Designing an antibody against endoribonuclease GhoS

Target, endoribonuclease GhoS: MSQSATTCFVVTFRYQEEGLADLAKLTGQLTLQGFVTSVADENGVPHELGSNSFALITPLDQEDVRQLAQKLGQVALGKAPEADIVTYEDYVKRLHTDT

Starting antibody Fv, with heavy (H:) and light (L:) chains each numbered sequentially: VH: QVQLQESGPGLVKPSETLSLTCSISGVSISGSFGSWIRQSPGKGLEWIGYIFHKGFTNYNPSLKSRLTISVDTSKNQFSLKITSVTAADTAVYYCASDDEDDLSIFAYWGQGTPVTVSS VL: EIVLTQSPATLSVSPGGRASLSCRASQSVNNAFSWYQQKPGQAPRLVIYGASNLATDISPRFSGSRSGTDFNLTISRMQSGDFAVYFCQQSGSDSATFGQGTKLEIK

A model of the two together, with the target as the first chain:
């Protein structure tokens, strides 16, 4: 299989926060696996993602990324979060239409 | 029932490659974390690394330059290779997997396989 | 690296007694924390996950708790099968780490 095609996905977690360390541990686990908290646009300008949102550029399909993120979130939090995933393209579309 | 079993040579010469395989039954490796942990005499437990399906790996930084963890989904197995071994790599090697209900990455363990590095 | 420091190194308890084992994390690990039991010649066995949840098939005589970065495992009404080495473990950092172990032995 060629690995010439990648997609940037944005996963957003929702869970009952039990303290400030929840976000810190979630961030630590996700960034360890190459997820990032900001994404550069076509002009190289970085855009911070919202709280509990993380991006990954990967040749994996969307369901594989969702399963990875879900499992890492469960391990980091010690509880089962909801994990919603979209492409970065769709994420940006929502920002431009949700003013 | 999730079951794991380690296999591979129990004796490895210094400077050679340690190679182990973990066979899993009761769950597919493609939906699971496959981990390696070792325990040396007089030391505690040391995490080596894990693999998640499709080749997502995370390695202990102290071992990363010598490690490879691979998966063979058709055999429901994952493997460990450590190159350039020394006496410090003598240990009991465990494989482990996560559980969908017990939210721990090391919920199920194999029985362990001792590996000695000796000339 | 997050260092887990267990105390005491050895704890002697009479059968039927109560044991309390301590583990301190060098940084916050939130609830990404587990306890394992290991008997001689056996693999570790998960006892507690998520700081305070009993693993499958573990007696409710086992109880885990967290206060900040301090974690405790309590075993009430000690039975012969409870005398073992106990390890704490965290998974909330860039690498999983284990404590050095507490040997729980018969008094």

The structures and binding effects described here are all computed, and none has been measured.

1. What happens when H:Y50T shortens a tyrosine in CDR-H2? Predicted affinity decreases, and the starting design is kept. The tyrosine only grazes target Q33 and L72, yet with threonine the antibody cannot be placed reliably on the target. The ring may fill space or support neighboring loops in a way that a small, branched side chain cannot.

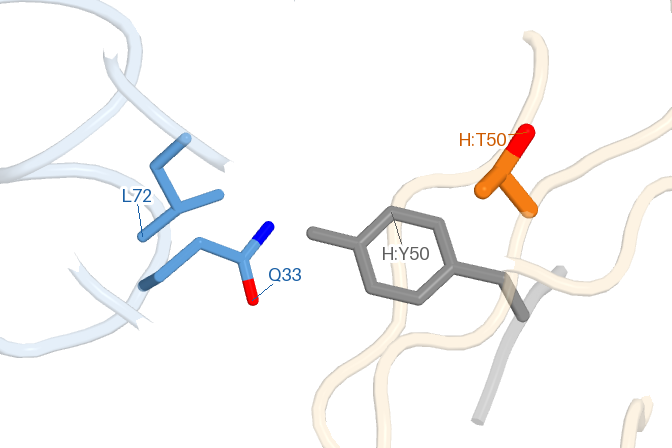
H:Y50T beside target Q33 and L72, with the old side chain in gray, the new one in orange and target residues in blue. Here and below, any dashes link polar atoms that lie close in one sampled model; a bond that most other predictions lack is treated as absent in the text.

2. How does H:F52L, also in CDR-H2, fare? It increases predicted affinity and becomes the best design so far. Phenylalanine lies against target Q67, L68 and K71, whereas leucine meets L68, K71 and L72. Elsewhere, the backbone of H:L103 gains a hydrogen bond to target Q74. A smaller hydrophobic group probably fits better among the helix's leucines and the hydrocarbon stem of its lysine.

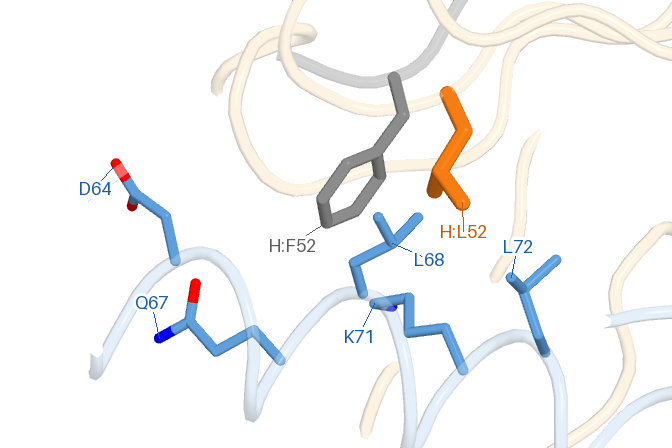
H:F52L with target D64, Q67, L68, K71 and L72.

3. What does the same exchange do in CDR-H1, as H:F33L? Predicted affinity increases again, and the mutation is carried forward. The phenylalanine presses against target K71 and V75, while leucine only brushes them, and the bond from H:L103 to target Q74 disappears. These thinner contacts do not explain the gain, though removing the ring may relieve crowding.

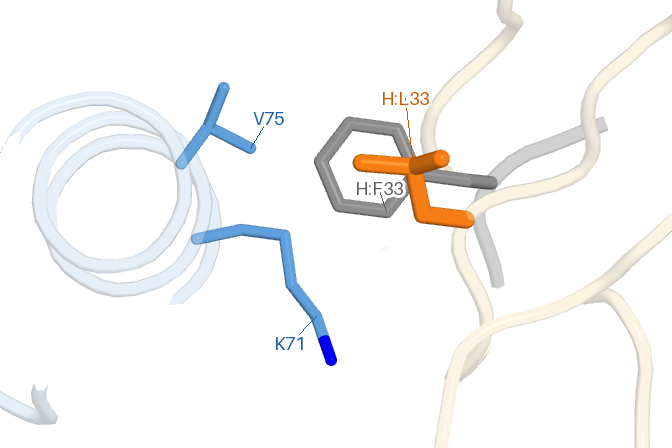
H:F33L with target K71 and V75.

4. What comes of L:G92Y in CDR-L3? A large decrease in predicted affinity follows, so glycine stays. It sits at the edge of contact with target K25, V75 and A76, where two helices run close together. The tyrosine design yields no dependable binding arrangement. There may be no room for a ring, or the loop may need a backbone shape that glycine adopts more easily.

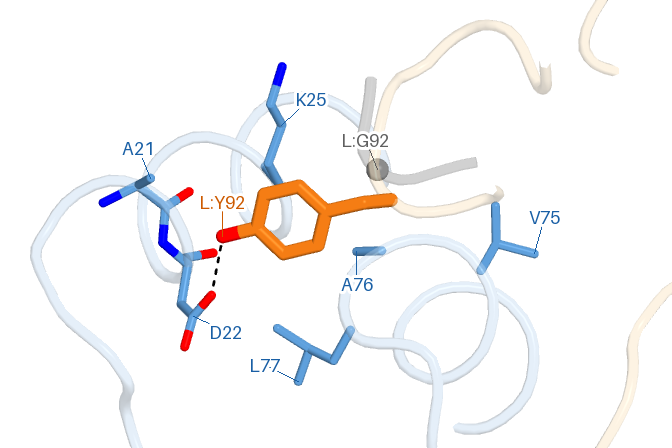
L:G92Y with target A21, D22, K25, V75, A76 and L77.

5. What is the joint effect of L:A32V in CDR-L1 and L:S91M and L:S93A in CDR-L3? Together they increase predicted affinity, and all three enter the best design so far. L:V32 rests on target L77, which alanine only skimmed. L:S91 hydrogen-bonded to the backbone of target V75; methionine instead lies against that valine and bonds to target K25 through its own backbone. L:A93 keeps the backbone bond to target Q29 and adds one between the two main chains. Elsewhere, L:N30 engages target K25, the H:G31 backbone bonds to target K71, and H:K54 slips off target L60. Added hydrophobic contact and backbone bonding could both help, but this design cannot assign credit to any one mutation.

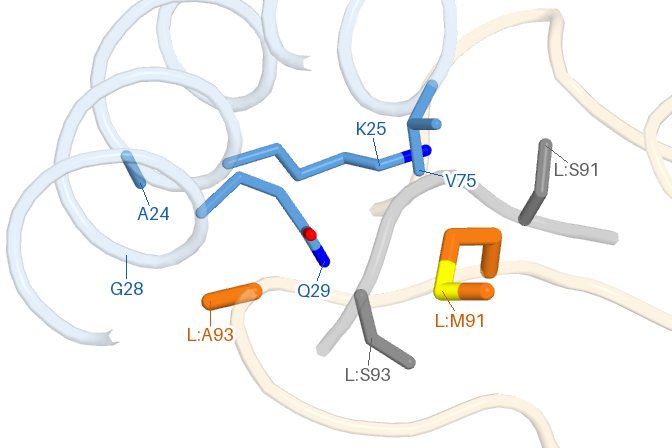
L:S93A and L:S91M with target A24, K25, G28, Q29 and V75.

6. How does CDR-H1 respond to H:G31L? Predicted affinity decreases sharply, and the mutation is dropped. Leucine reaches target Q67, but the glycine's backbone bond to K71 is gone. H:L52 shifts from target K71 to L68, and L:N30 loses its hydrogen bonds to target D22 and K25. Losses as far away as the light chain suggest that the added bulk changes how the whole antibody sits.

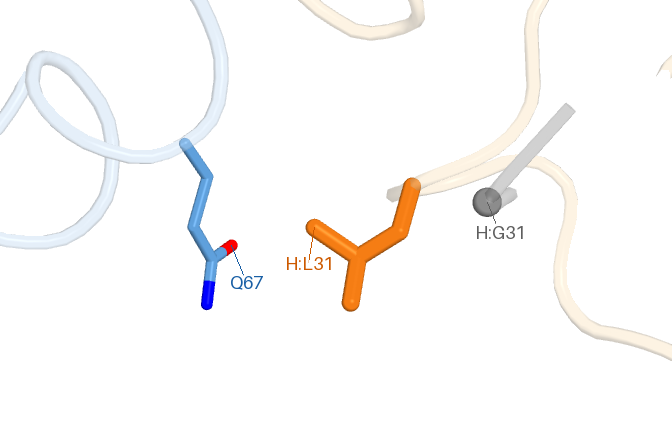
H:G31L with target Q67.

7. What does H:L52Y do in CDR-H2? It brings a steep decrease in predicted affinity, so leucine remains. Leucine lies along target K71, while the tyrosine design has no trustworthy placement. Phenylalanine was already less favorable here, and tyrosine adds length and a hydroxyl that may find no partner on this greasy patch.

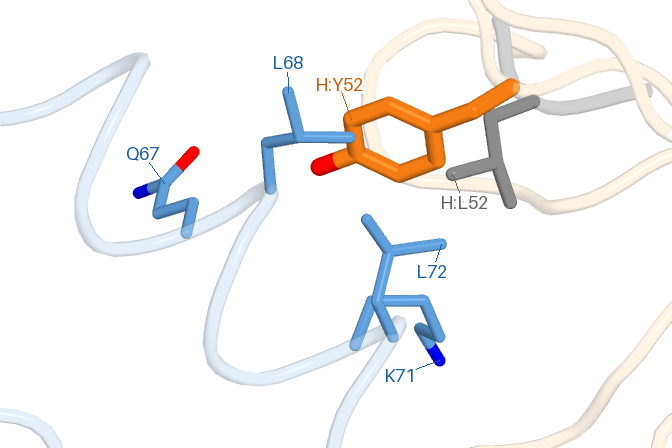
H:L52Y with target Q67, L68, K71 and L72.

8. What if L:V32A restores the original alanine in CDR-L1? Predicted affinity increases, making this the best design so far. Valine's contact with target L77 gives way to a light touch along V75 to G78. Meanwhile H:N58 settles against target L32, and L:Q90 forms a hydrogen bond to target K25. The smaller residue may let the rest of the interface close up. The gain in design 5 therefore appears to come from the CDR-L3 pair, whose separate effects remain unknown.

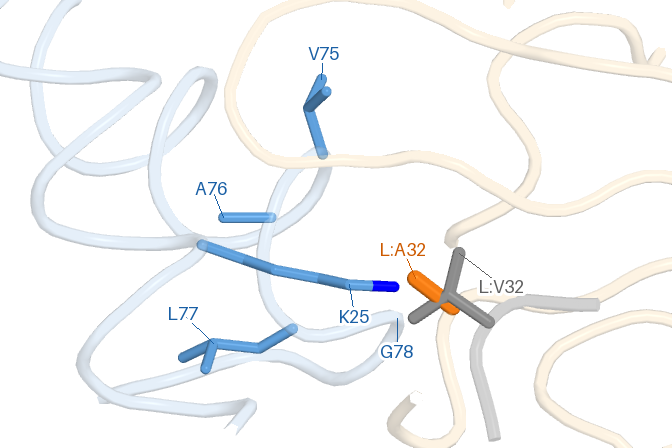
L:V32A with target K25, V75, A76, L77 and G78.

9. What follows from H:K54Y in CDR-H2? Predicted affinity decreases, and lysine is retained. The lysine forms a salt bridge with target D64. Tyrosine hydrogen-bonds to the same aspartate and leans against both it and target L60, but carries no charge. The extra surface apparently does not make up for the lost attraction between opposite charges.

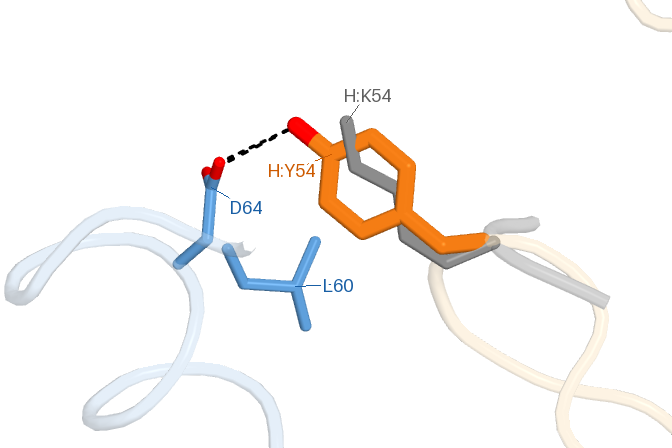
H:K54Y with target L60 and D64.

10. Does L:G50Q in CDR-L2 make a difference? Predicted affinity is essentially unchanged, and the mutation is not kept. Glycine hardly reaches target G78, whereas glutamine rests on it and hydrogen-bonds to the backbone of L77. H:Y50 also gains contact with target V75, and H:D102 touches target K79 and bonds to the backbone of A80. The new polar contacts may do little more than replace bonds to water.

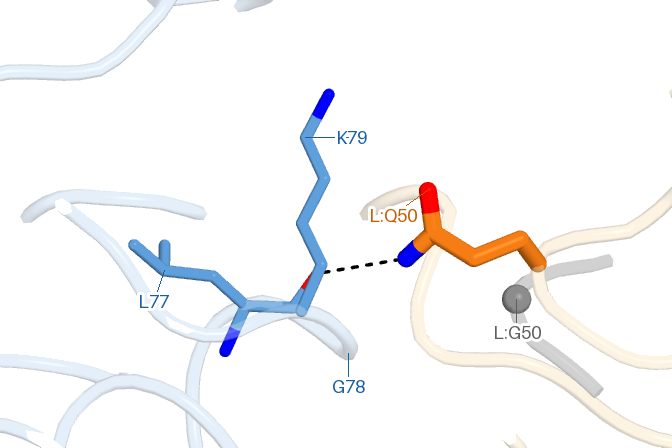
L:G50Q with target L77, G78 and K79.

11. How does H:L52S fare in CDR-H2? The decrease in predicted affinity is large, and leucine stays. With serine replacing the side chain that rests on target K71, no convincing complex emerges. Serine is short and polar, so it probably leaves the hydrophobic patch uncovered. Since leucine also outperforms both aromatic residues, this position seems to need a moderate size and a nonpolar surface.

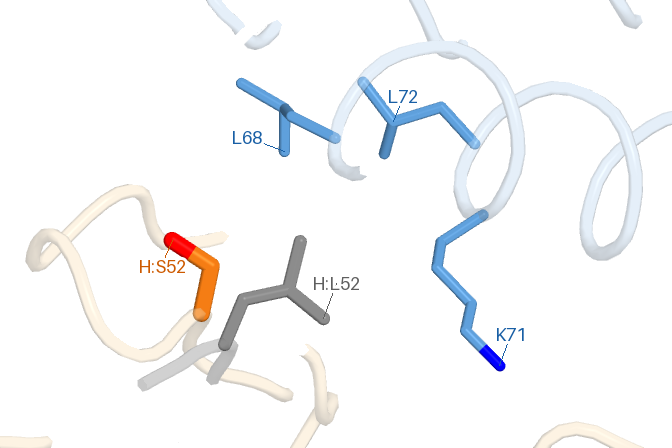
H:L52S with target L68, K71 and L72.

12. What happens when H:Y50F removes a hydroxyl from CDR-H2? Predicted affinity holds about level, so the best design so far keeps tyrosine. That tyrosine now hydrogen-bonds to target Q29. Phenylalanine only grazes target Q29 and V75, but H:N58 takes up a bond to Q29. Set beside the threonine result, this suggests that the ring matters more than its hydroxyl, perhaps because a neighbor can supply the bond.

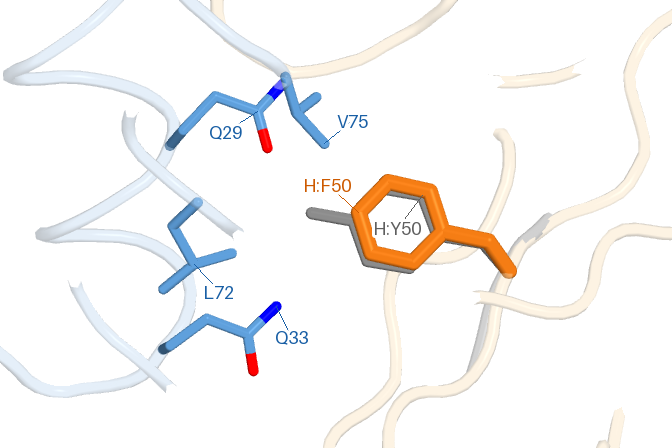
H:Y50F with target Q29, Q33, L72 and V75.

13. What do H:Y50R in CDR-H2, H:L103R in CDR-H3 and L:V29G in CDR-L1 do together? Predicted affinity decreases greatly, and none is adopted. Beforehand, H:Y50 bonds to target Q29, H:L103 lies against target K79 and A80, and L:V29 just reaches target A21 and K25. Afterward, the antibody's position is too uncertain to read contacts from. Arginines could be unwelcome on a lysine-bearing surface, and glycine could loosen its loop, but the combined result cannot separate these possibilities.

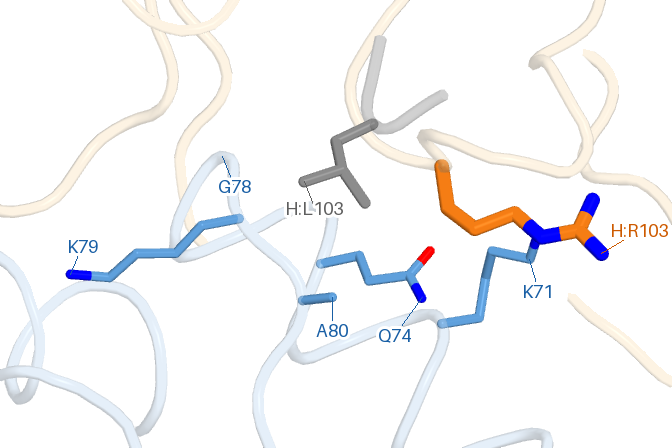
H:L103R, with the variant laid onto the earlier design's pose, beside target K71, Q74, G78, K79 and A80.

14. What is the effect of H:L52V in CDR-H2? Predicted affinity stays about the same, and leucine is kept. Valine preserves the contact with target K71, while H:Y50 gains contact with target L72 and H:H53 touches and hydrogen-bonds to target D64. The series at this position points to a medium-sized aliphatic side chain: leucine and valine are comparable, while serine and the aromatic rings do less well.

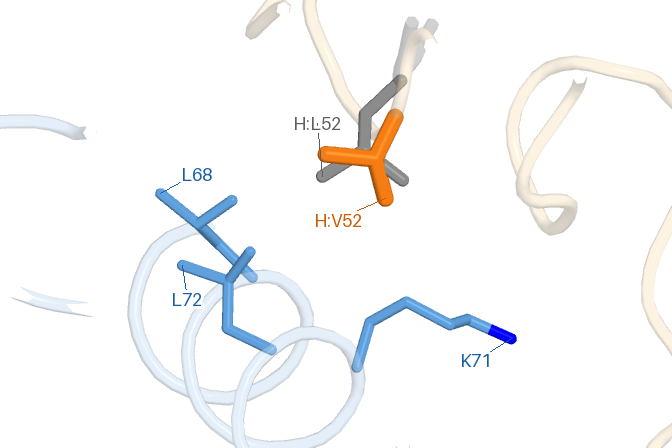
H:L52V with target L68, K71 and L72.

15. What does H:Y50R do on its own? It decreases predicted affinity by a wide margin and is set aside. Arginine lies against target V75 but gives up the tyrosine's bond to Q29. H:N58 leaves target L32, and L:A93 loses its main-chain pairing with target Q29. New contacts from H:L52 to target Q33 and from H:H53 to target D64 do not compensate. A flexible, charged side chain seems a poor substitute for a ring in this partly hydrophobic spot. This mutation could account for the decrease in design 13, leaving the effects of the other two unresolved.

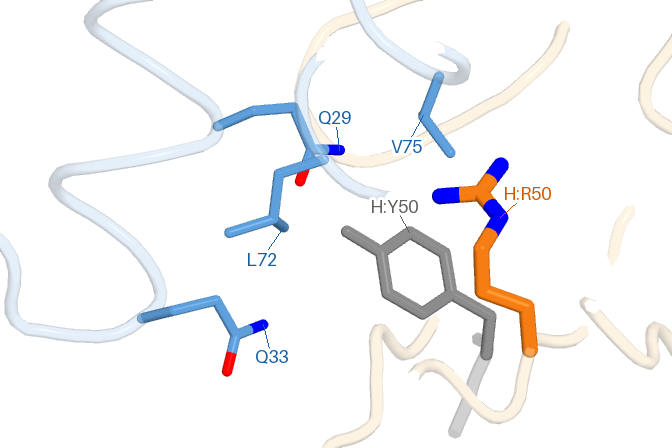
H:Y50R with target Q29, Q33, L72 and V75.

16. How does H:N58S in CDR-H2 turn out? There is little change in predicted affinity, and asparagine remains. It sits against target L32, while the shorter serine only brushes L32 and Q33. That contact appears to contribute little, as might be expected of a polar side chain resting on a leucine.

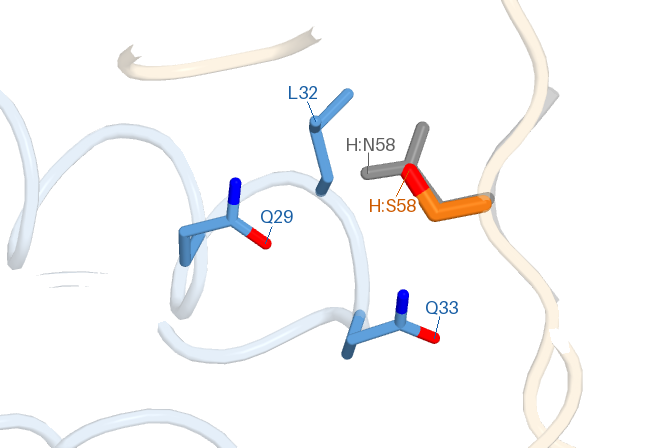
H:N58S with target Q29, L32 and Q33.

17. What comes of H:L103I in CDR-H3? Predicted affinity is much as before, so the mutation is not carried forward. Leucine covers target K79 and A80 in the loop after a helix, while isoleucine covers Q74, G78 and K79. The two have the same size and similar chemistry, and this site seems to accept either shape.

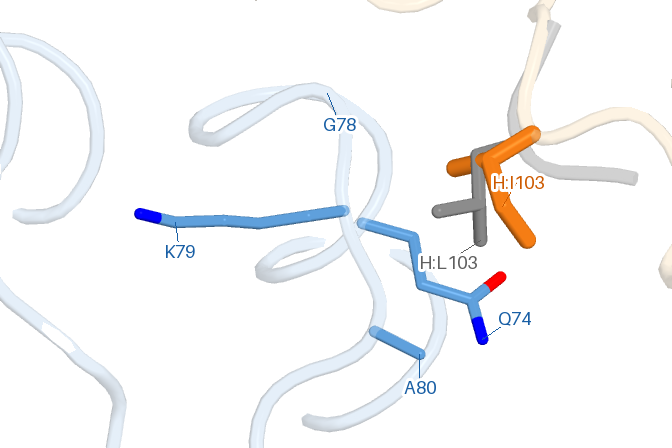
H:L103I with target Q74, G78, K79 and A80.

18. What happens when L:D94E lengthens an acidic side chain in CDR-L3? Predicted affinity remains steady, and aspartate stays. Aspartate makes only glancing contact with target Q29, and glutamate does likewise with Q29 and L32. Neither target residue offers a positive charge, so the extra reach probably has little to gain.

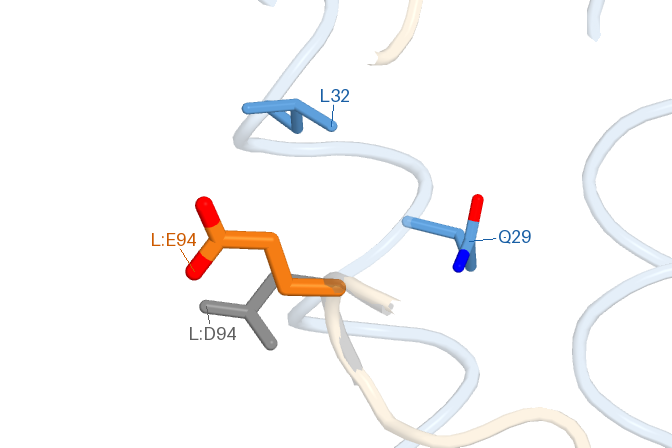
L:D94E with target Q29 and L32.

Design 8 is the best overall. It differs from the start by H:F33L, H:F52L, L:S91M and L:S93A, its predicted affinity is far higher, and its interface is modelled with confidence.

Final antibody: VH: QVQLQESGPGLVKPSETLSLTCSISGVSISGSLGSWIRQSPGKGLEWIGYILHKGFTNYNPSLKSRLTISVDTSKNQFSLKITSVTAADTAVYYCASDDEDDLSIFAYWGQGTPVTVSS VL: EIVLTQSPATLSVSPGGRASLSCRASQSVNNAFSWYQQKPGQAPRLVIYGASNLATDISPRFSGSRSGTDFNLTISRMQSGDFAVYFCQQMGADSATFGQGTKLEIK

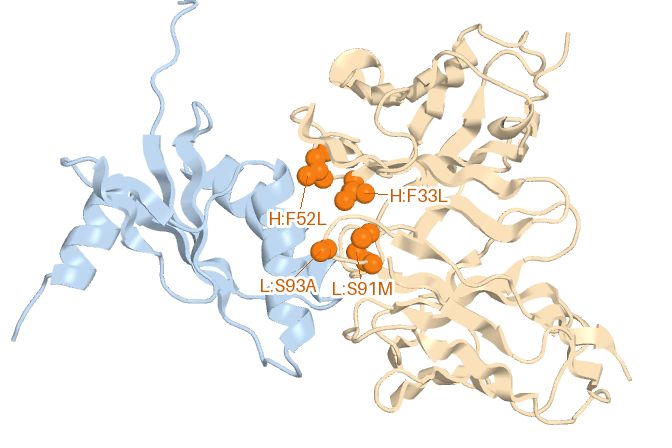
The whole final complex, with the target in pale blue, the antibody in pale orange and the side chains that differ from the start as orange spheres.

What does GhoS want from a binder? Along the target helix from D64 to L77, the predictions favor moderate hydrophobic side chains paired with complementary charges. Leucine at H:33 and leucine or valine at H:52 lie against target K71, and H:K54 is best kept positive opposite target D64. In the final model, H:D98 also forms a salt bridge with target K71, H:F56 covers target Q33, L60 and L68, and H:I105 meets target V75, although none of these three was varied. In the target loop beyond, K79 accommodates leucine or isoleucine at H:103.

On the other helix, target K25 and Q29 are the main hydrogen-bonding partners. L:N30 and L:Q90 bond to K25, and the backbone from L:91 to L:93 engages both target residues. The predictions favor the combination of L:M91, which also covers target V75, with L:A93. They also favor an aromatic ring at H:50, with or without a hydroxyl, and small residues at H:G31, L:G92 and L:A32.

The changes to avoid, on these predictions, are bulk at those small positions, serine or an aromatic ring at H:52, threonine or arginine at H:50, and trading the charge at H:54 for tyrosine. The substitutions tried at H:58, L:50 and L:94 make little difference. Across these designs, predicted affinity seems to depend more on side chains that let the whole interface fit than on adding contacts at any one position.